Design review of a minibinder against Cupin

The target is Cupin, and the sequence given may be a single domain of it.

Target sequence: MKAGTGQAEVRSFGKPDEVREFPNGKLELLQVGGTVIGRATFKPGWRWSTSIQPLVGTKSCEAPHFQYHVAGRIHVVMDDGKEFDCGPGDVSLLPEGHDAWVIGDEPAVVVDFQGMADYAKNNL

Starting binder sequence: MTEEEIEEFVDRVASFRNGIKIRVYFEEPKNSLTIEVPKADEDGKLLKVELILEDEETGEKYEEEFYLPKDENFKEELLEAALEFASKR

Predicted structure:
């Protein structure tokens, strides 16, 4: 991490550095203070194993996440079988090895503080 | 935008297995480059790749379609297409 550039920074997801659009969702990326911050929007019907897995080819999501949940609800299933729901106001820390999907009819929006730089990217 | 930046962008696009749309914003000049690779049909040997260069200050857009092989050469050919497309600017 390249923290401490000596300059104050303000960035907005209204002017992202990159936008990735995938089935039933999108990811907006910003570089701030040498880190990559993401905002993901997932439509109803989004599920990692149907929307992202075809793009990356792994058995489960290998991106660790440290996320603030802005809107909507997401159900998470870890590879070890642990499950939980995340909703507005929650902060989640997800190690690699999970599946997840949007619950209900509202879009889910999360801000991710790690792991999104390579999201939806396979290892070639 | 530099050839190195375009190459990095192509590497990102080529690392996905099927349809994705990626748009990257540049500062000098202020423009964006979008690459969209739709999911190949079952019988096609070519992927239609759409490239869009947009001036973020004026909204002027340039668009081009390339038909690239669905094989191990895809990444190299996408890079060549992207560099050619960008060089027209």
């Amino acid at each position: 991490m390249k923290a401490g550039t000596g300059q104050a920074e303000v960035r907005s997801f209204g002017k992202p550095d990159e936008v990735r659009e995938f089935p039933n969702g999108k990811l907006e990326l910003l570089q701030v203070g040498g880190t990559v911050i993401g905002r993901a929007t997932f439509k109803p019907g989004w599920r990692w194993s149907t929307s992202i897995q075809p793009l990356v080819g792994t058995k489960s999501c290998e991106a660790p996440h440290f996320q603030y949940h802005v809107a909507g609800r997401i159900h998470v299933v870890m590879d070890d079988g642990k499950e939980f729901d995340c909703g507005p106001g929650d902060v989640s820390l997800l190690p690699e090895g999970h599946d997840a999907w949007v619950i209900g009819d509202e879009p889910a929006v999360v801000v991710d503080f790690q792991g999104m730089a390579d999201y939806a990217k396979n290892n070639l | 935008m530099t050839e190195e930046e375009i190459e990095e962008f192509v590497d990102r696009v080529a690392s996905f297995r099927n349809g994705i749309k990626i748009r990257v914003y540049f500062e000098e000049p202020k423009n964006s480059l979008t690459i969209e690779v739709p999911k190949a049909d079952e019988d096609g040997k070519l992927l239609k790749v759409e490239l869009i260069l947009e001036d973020e200050e004026t909204g002027e857009k340039y668009e081009e379609e390339f038909y690239l092989p669905k094989d191990e050469n895809f990444k190299e050919e996408l890079l060549e297409a992207a560099l050619e497309f960008a060089s027209k600017r």

All structures and outcomes described here are computed predictions, not measurements, and real binding may differ.

The first mutant, R23Y, scored below the starting design. Arg23, in the binder's first strand, had formed a backbone hydrogen bond with target Val19, and with tyrosine there the complex could not be modelled reliably. A main-chain bond does not require arginine, so that contact does not explain the loss.

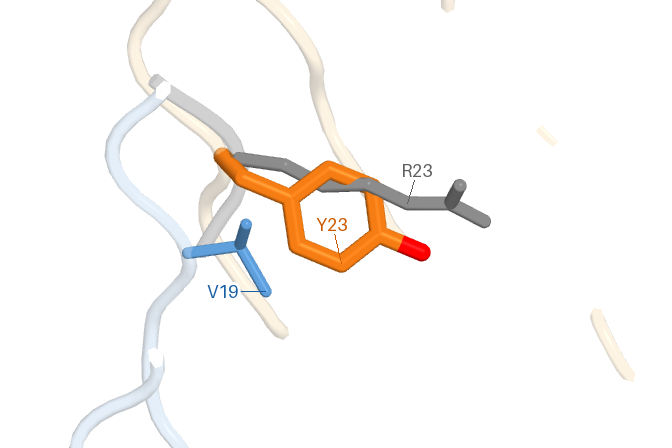
R23Y near target Val19, laid onto the earlier design's pose, with the old side chain in gray, the new one in orange and target residues in blue. These views use one predicted model apiece and draw its polar contacts as dashes; the text counts only contacts that most of the models share.

R23M was also computed to be unfavorable against the starting design. Methionine is long and flexible like arginine but uncharged, and it too left the binder's placement uncertain. Length alone seemed insufficient at this position, and Arg23 stayed.

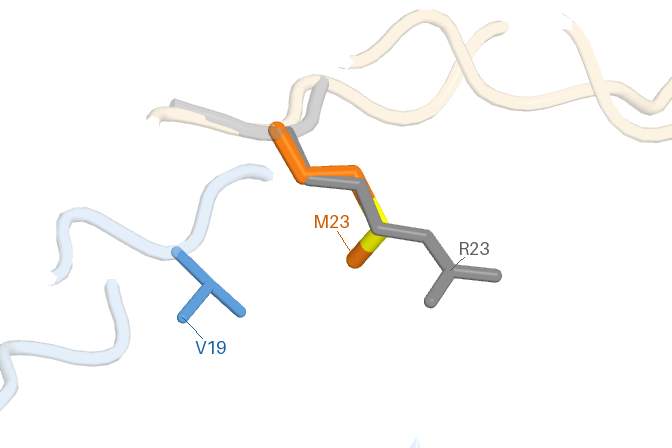
R23M near target Val19, laid onto the earlier design's pose.

F16Y/K21R scored above the starting design and became the best design so far. Phe16, in the binder loop leading into the first strand, had rested against target Ala120 and Lys121. Tyrosine kept those contacts and added hydrogen bonds to target Arg20 and the backbone of target Tyr119. In the strand, binder Arg21 retained the lysine's packing and backbone bond with target Glu21 and added a salt bridge to it. Both edits brought new polar contacts, so this mutant could not show which one mattered.

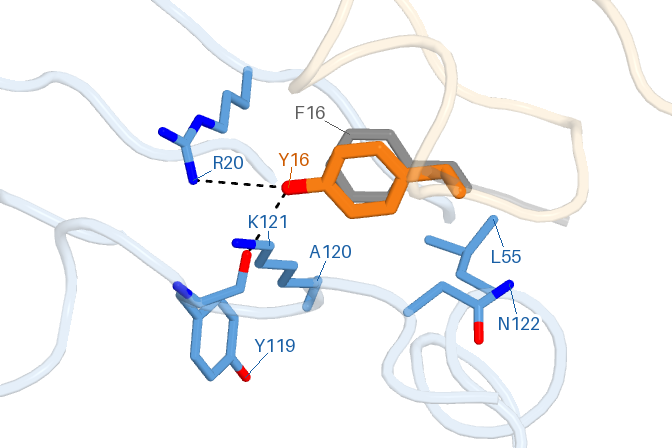
F16Y among target Arg20, Leu55, Tyr119, Ala120, Lys121 and Asn122.

N18G was computed to be favorable and was carried forward. This binder loop position only grazed target Leu55, as either asparagine or glycine, and binder Tyr16 lost its contact with target Ala120. The contacts offer no clear reason for the gain. Glycine allows backbone angles that other residues find costly, so it may have eased the turn into the strand.

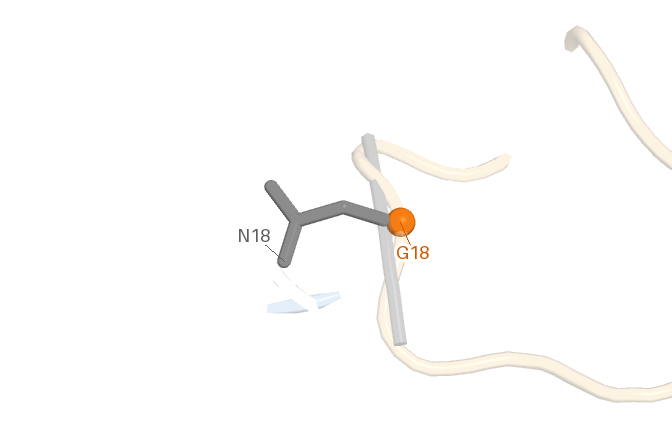
N18G, with no target residue close enough to be drawn.

R21K, which restored the original lysine, scored above the best design so far and was kept. The salt bridge to target Glu21 disappeared, while the backbone bond and packing with that residue remained. The bridge was evidently dispensable in the model, which suggests that the earlier gain owed more to binder Tyr16, although that edit was not tried alone.

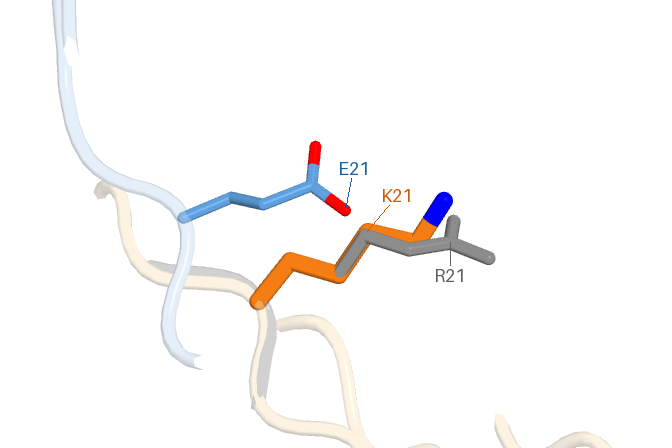
R21K beside target Glu21.

R12Y fell far below the best design so far. From the binder's first helix, Arg12 had lain against target Glu18 and formed a salt bridge with it, despite the like charge of target Arg20 nearby. With tyrosine, no dependable binding arrangement emerged. A neutral ring cannot replace that charge pairing, which probably helped to position the helix.

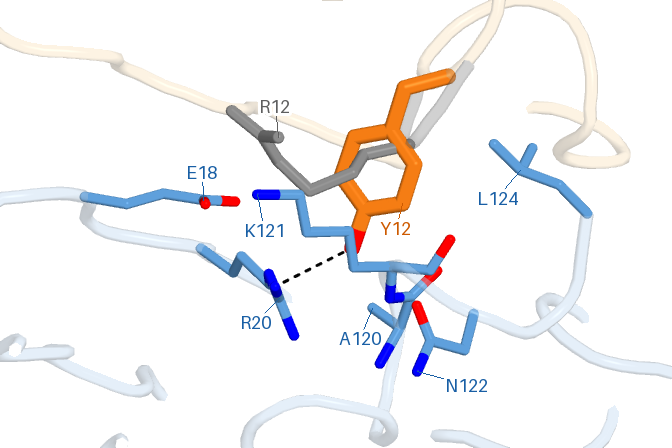
R12Y with target Glu18, Arg20, Ala120, Lys121, Asn122 and Leu124.

V24Y/E50R/N73K was computed to be favorable, and all three edits joined the best design so far. Binder residue 24, in the first strand, lay against target Glu18 both before and after, though tyrosine offers a broader surface than valine. Binder positions 50, in the third strand, and 73, in the second helix, had no lasting contact with the target in either form. Their edits made the binder more positive, which might suit the acidic target strand containing Asp17, Glu18 and Glu21. No edit can be credited separately.

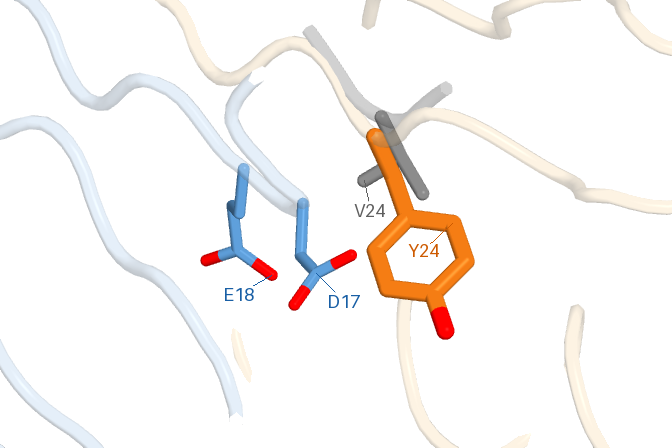
V24Y beside target Asp17 and Glu18.

The mutant R17F/G19N/R23A scored far below the best design so far and could not be placed on the target with confidence. In the binder loop, Arg17 had made a backbone hydrogen bond with target Leu55 and packed against that residue and target Gly57. Binder Gly19 had skimmed target Glu21, Phe22, Pro23 and Leu55, while binder Arg23 had paired with target Val19. Removing two arginines and adding a side chain at the start of the strand could each have contributed.

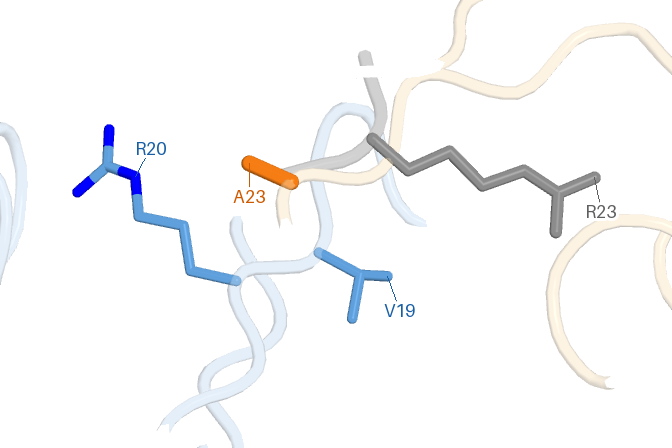
R23A near target Val19 and Arg20.

R17M/G18V was computed to be strongly unfavorable, again without a reliable model of the complex. It replaced the binder arginine that had met target Leu55 and Gly57, along with the neighboring glycine that had only brushed target Leu55. Branched valine restricts the backbone much more than glycine and may have strained the turn, but its effect cannot be separated from that of methionine.

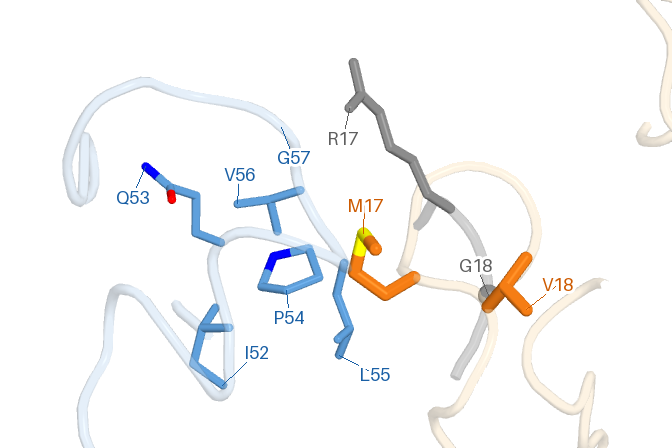
R17M/G18V, laid onto the earlier design's pose, near target Ile52, Gln53, Pro54, Leu55, Val56 and Gly57.

With I20K/R23L/Y25I, the design scored far below the best design so far and its position on the target became uncertain. All three edits lay in the binder's first strand. Ile20 had packed against target Leu55, and Arg23 had bonded to the backbone of target Val19. Binder Tyr25 had covered target Pro16 and Asp17, with a backbone bond to the latter. A charge facing a leucine and the loss of a ring against a proline are both plausible costs, in addition to the missing arginine.

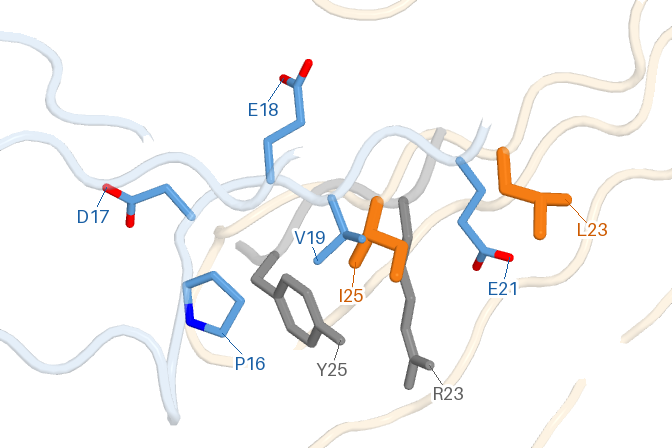
Y25I and R23L, laid onto the earlier design's pose, along target Pro16, Asp17, Glu18, Val19 and Glu21.

R17P on its own was computed to be highly unfavorable. Proline still touched target Leu55, but the backbone bond to it and the contact with target Gly57 were gone. Next door, binder Tyr16, which by this stage rested on target Leu55 and Val56, lost both of those contacts. Proline has no amide hydrogen and constrains the main chain, so it probably changed how the loop met the target's short helix.

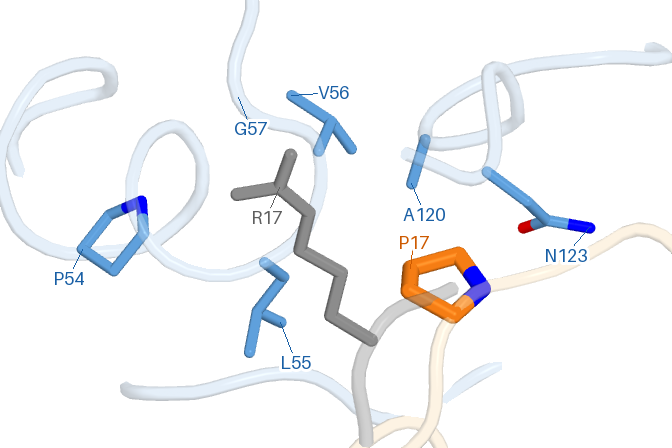
R17P with target Pro54, Leu55, Val56, Gly57, Ala120 and Asn123.

Y16K landed far below the best design so far. Binder Tyr16 had hydrogen bonded to target Arg20 and nestled against target Leu55, Val56 and Leu124, whereas the lysine mutant gave no trustworthy placement. Lysine would bring a positive charge close to that arginine and cover the nonpolar patch less well than a ring.

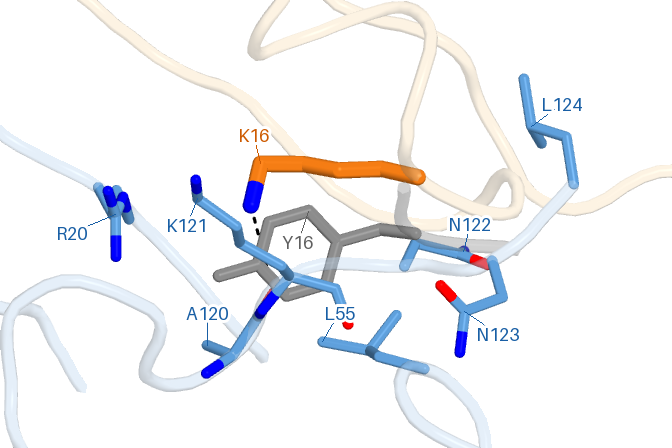
Y16K among target Arg20, Leu55, Ala120, Lys121, Asn122, Asn123 and Leu124.

Y16E/G19M was likewise computed to be very unfavorable, and the binding arrangement was unresolved. Glutamate at binder position 16 could in principle pair with target Arg20, but it would be a poor partner for target Leu55, Val56 and Leu124. Methionine may also have crowded the space by target Phe22 and Pro23 that binder Gly19 had left open. The result fits a need for a nonpolar ring at position 16, though the second edit leaves that open.

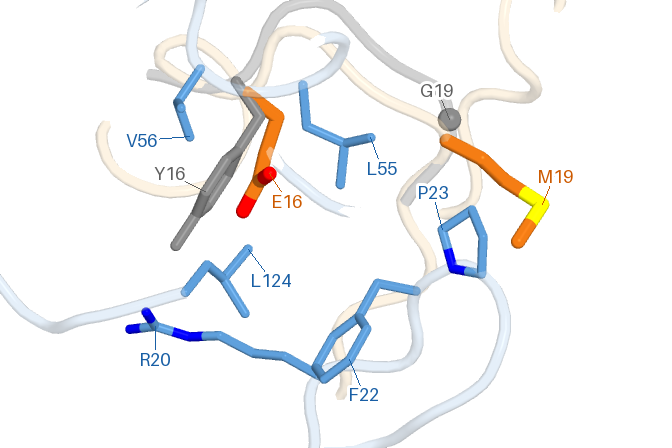
Y16E/G19M, laid onto the earlier design's pose, near target Arg20, Phe22, Pro23, Leu55, Val56 and Leu124.

R23L alone scored far below the best design so far, even though leucine kept the backbone bond to target Val19. The contacts changed elsewhere. Binder Tyr16 left target Leu55 and Val56 and bonded to the backbone of target Tyr119, while binder Ser15 gained packing with target Lys121 and a backbone bond with target Asn122. The local contact does not account for this shift. Every replacement tried for binder Arg23 was neutral and fared worse, so its charge may have complemented the acidic target strand or supported the binder's own fold.

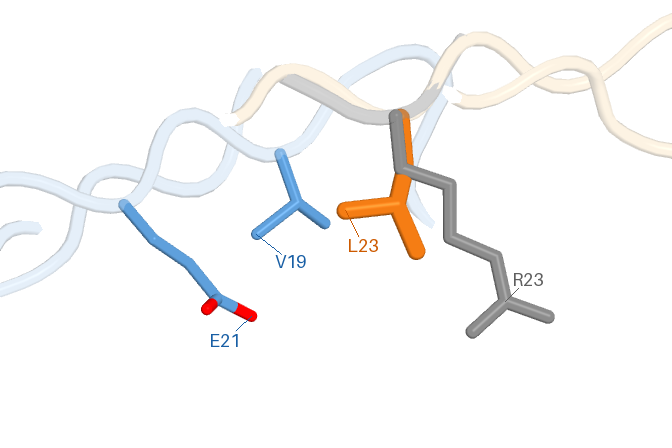
R23L beside target Val19 and Glu21.

Y24N/Y25W was computed to be unfavorable. At binder position 24, asparagine made only glancing contact with target Asp17 and Glu18, where tyrosine had packed against Glu18. At position 25, tryptophan kept the backbone bond to target Asp17 and the contact with target Pro16, but its other packing moved from Asp17 to target Glu18 and Val19. Either the smaller residue or the bulkier ring could have been responsible.

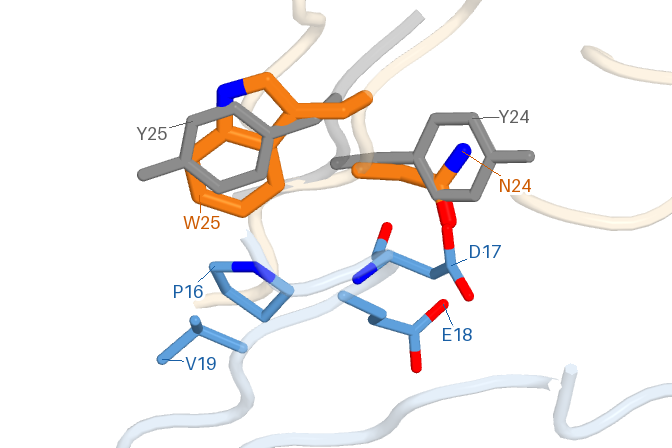
Y24N/Y25W along target Pro16, Asp17, Glu18 and Val19.

Y25F scored about level with the best design so far, which kept its tyrosine. Phenylalanine preserved the packing against target Pro16 and Asp17 and the backbone bond to Asp17. The ring and main chain appeared to do the work here, with little help from the hydroxyl.

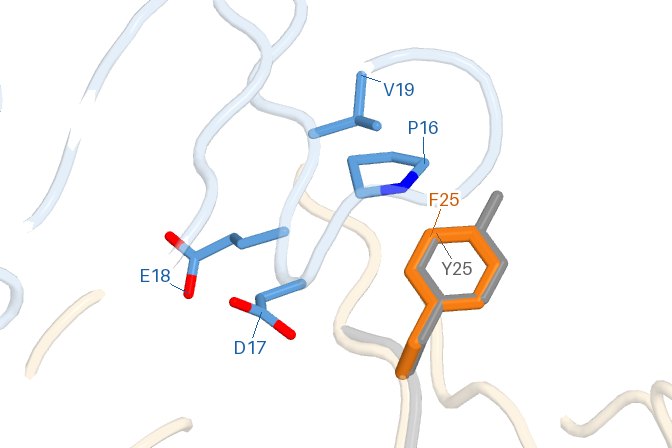
Y25F along target Pro16, Asp17, Glu18 and Val19.

Y16F was computed to be roughly neutral and was not adopted. Phenylalanine traded the hydrogen bond to target Arg20 for packing against it, stayed on target Leu55 and Val56, and lost contact with target Leu124. Whatever the hydroxyl had contributed earlier, an aromatic ring seemed sufficient in this background.

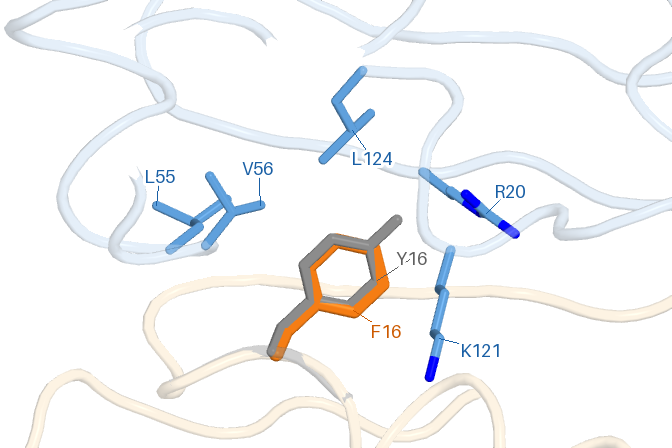
Y16F with target Arg20, Leu55, Val56, Lys121 and Leu124.

I20V scored below the best design so far. Binder Ile20 had packed against target Leu55, while valine, one carbon shorter, scarcely reached that residue or target Glu21. Both side chains are nonpolar and suit a strand, so the loss probably came from the shorter reach.

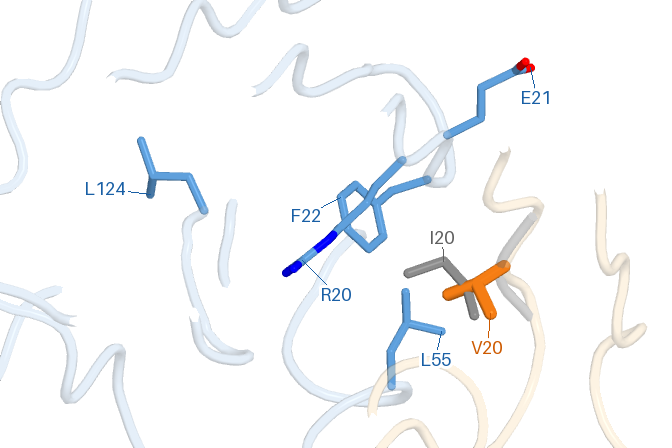
I20V with target Arg20, Glu21, Phe22, Leu55 and Leu124.

The best design overall carried F16Y/N18G/V24Y/E50R/N73K, with Lys21 as in the original. It scored far above the starting design, and its interface was predicted with confidence.

Final binder sequence: MTEEEIEEFVDRVASYRGGIKIRYYFEEPKNSLTIEVPKADEDGKLLKVRLILEDEETGEKYEEEFYLPKDEKFKEELLEAALEFASKR

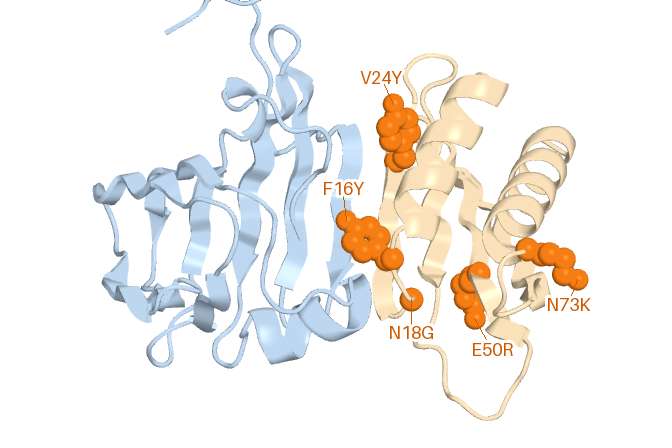
The final complex, with the target in pale blue, the binder in pale orange and side chains that differ from the start as orange spheres.

Against this target, the predictions favor a binder strand that pairs with the target's own strand, through backbone bonds from binder positions 21, 23 and 25 to target Glu21, Val19 and Asp17. Along it they prefer lysine to arginine at 21, arginine at 23, and tyrosine or phenylalanine at 25 to cover target Pro16. Binder Ile22, which was never varied, packs against target Glu18 and Arg20. Binder Tyr24 also meets target Glu18, though its benefit was not isolated, and binder Arg12 supplies a salt bridge to the same residue.

At the nonpolar patch around target Leu55 and Val56, the predictions favor tyrosine or phenylalanine at binder position 16, isoleucine at 20, and arginine at 17 with its backbone bond intact, followed by glycine at 18. They weigh against a charged residue at 16, proline at 17, a shorter side chain at 20, and neutral replacements for the arginines at 12 and 23. Larger residues at binder Gly19 also look risky, but they were only tried alongside other edits.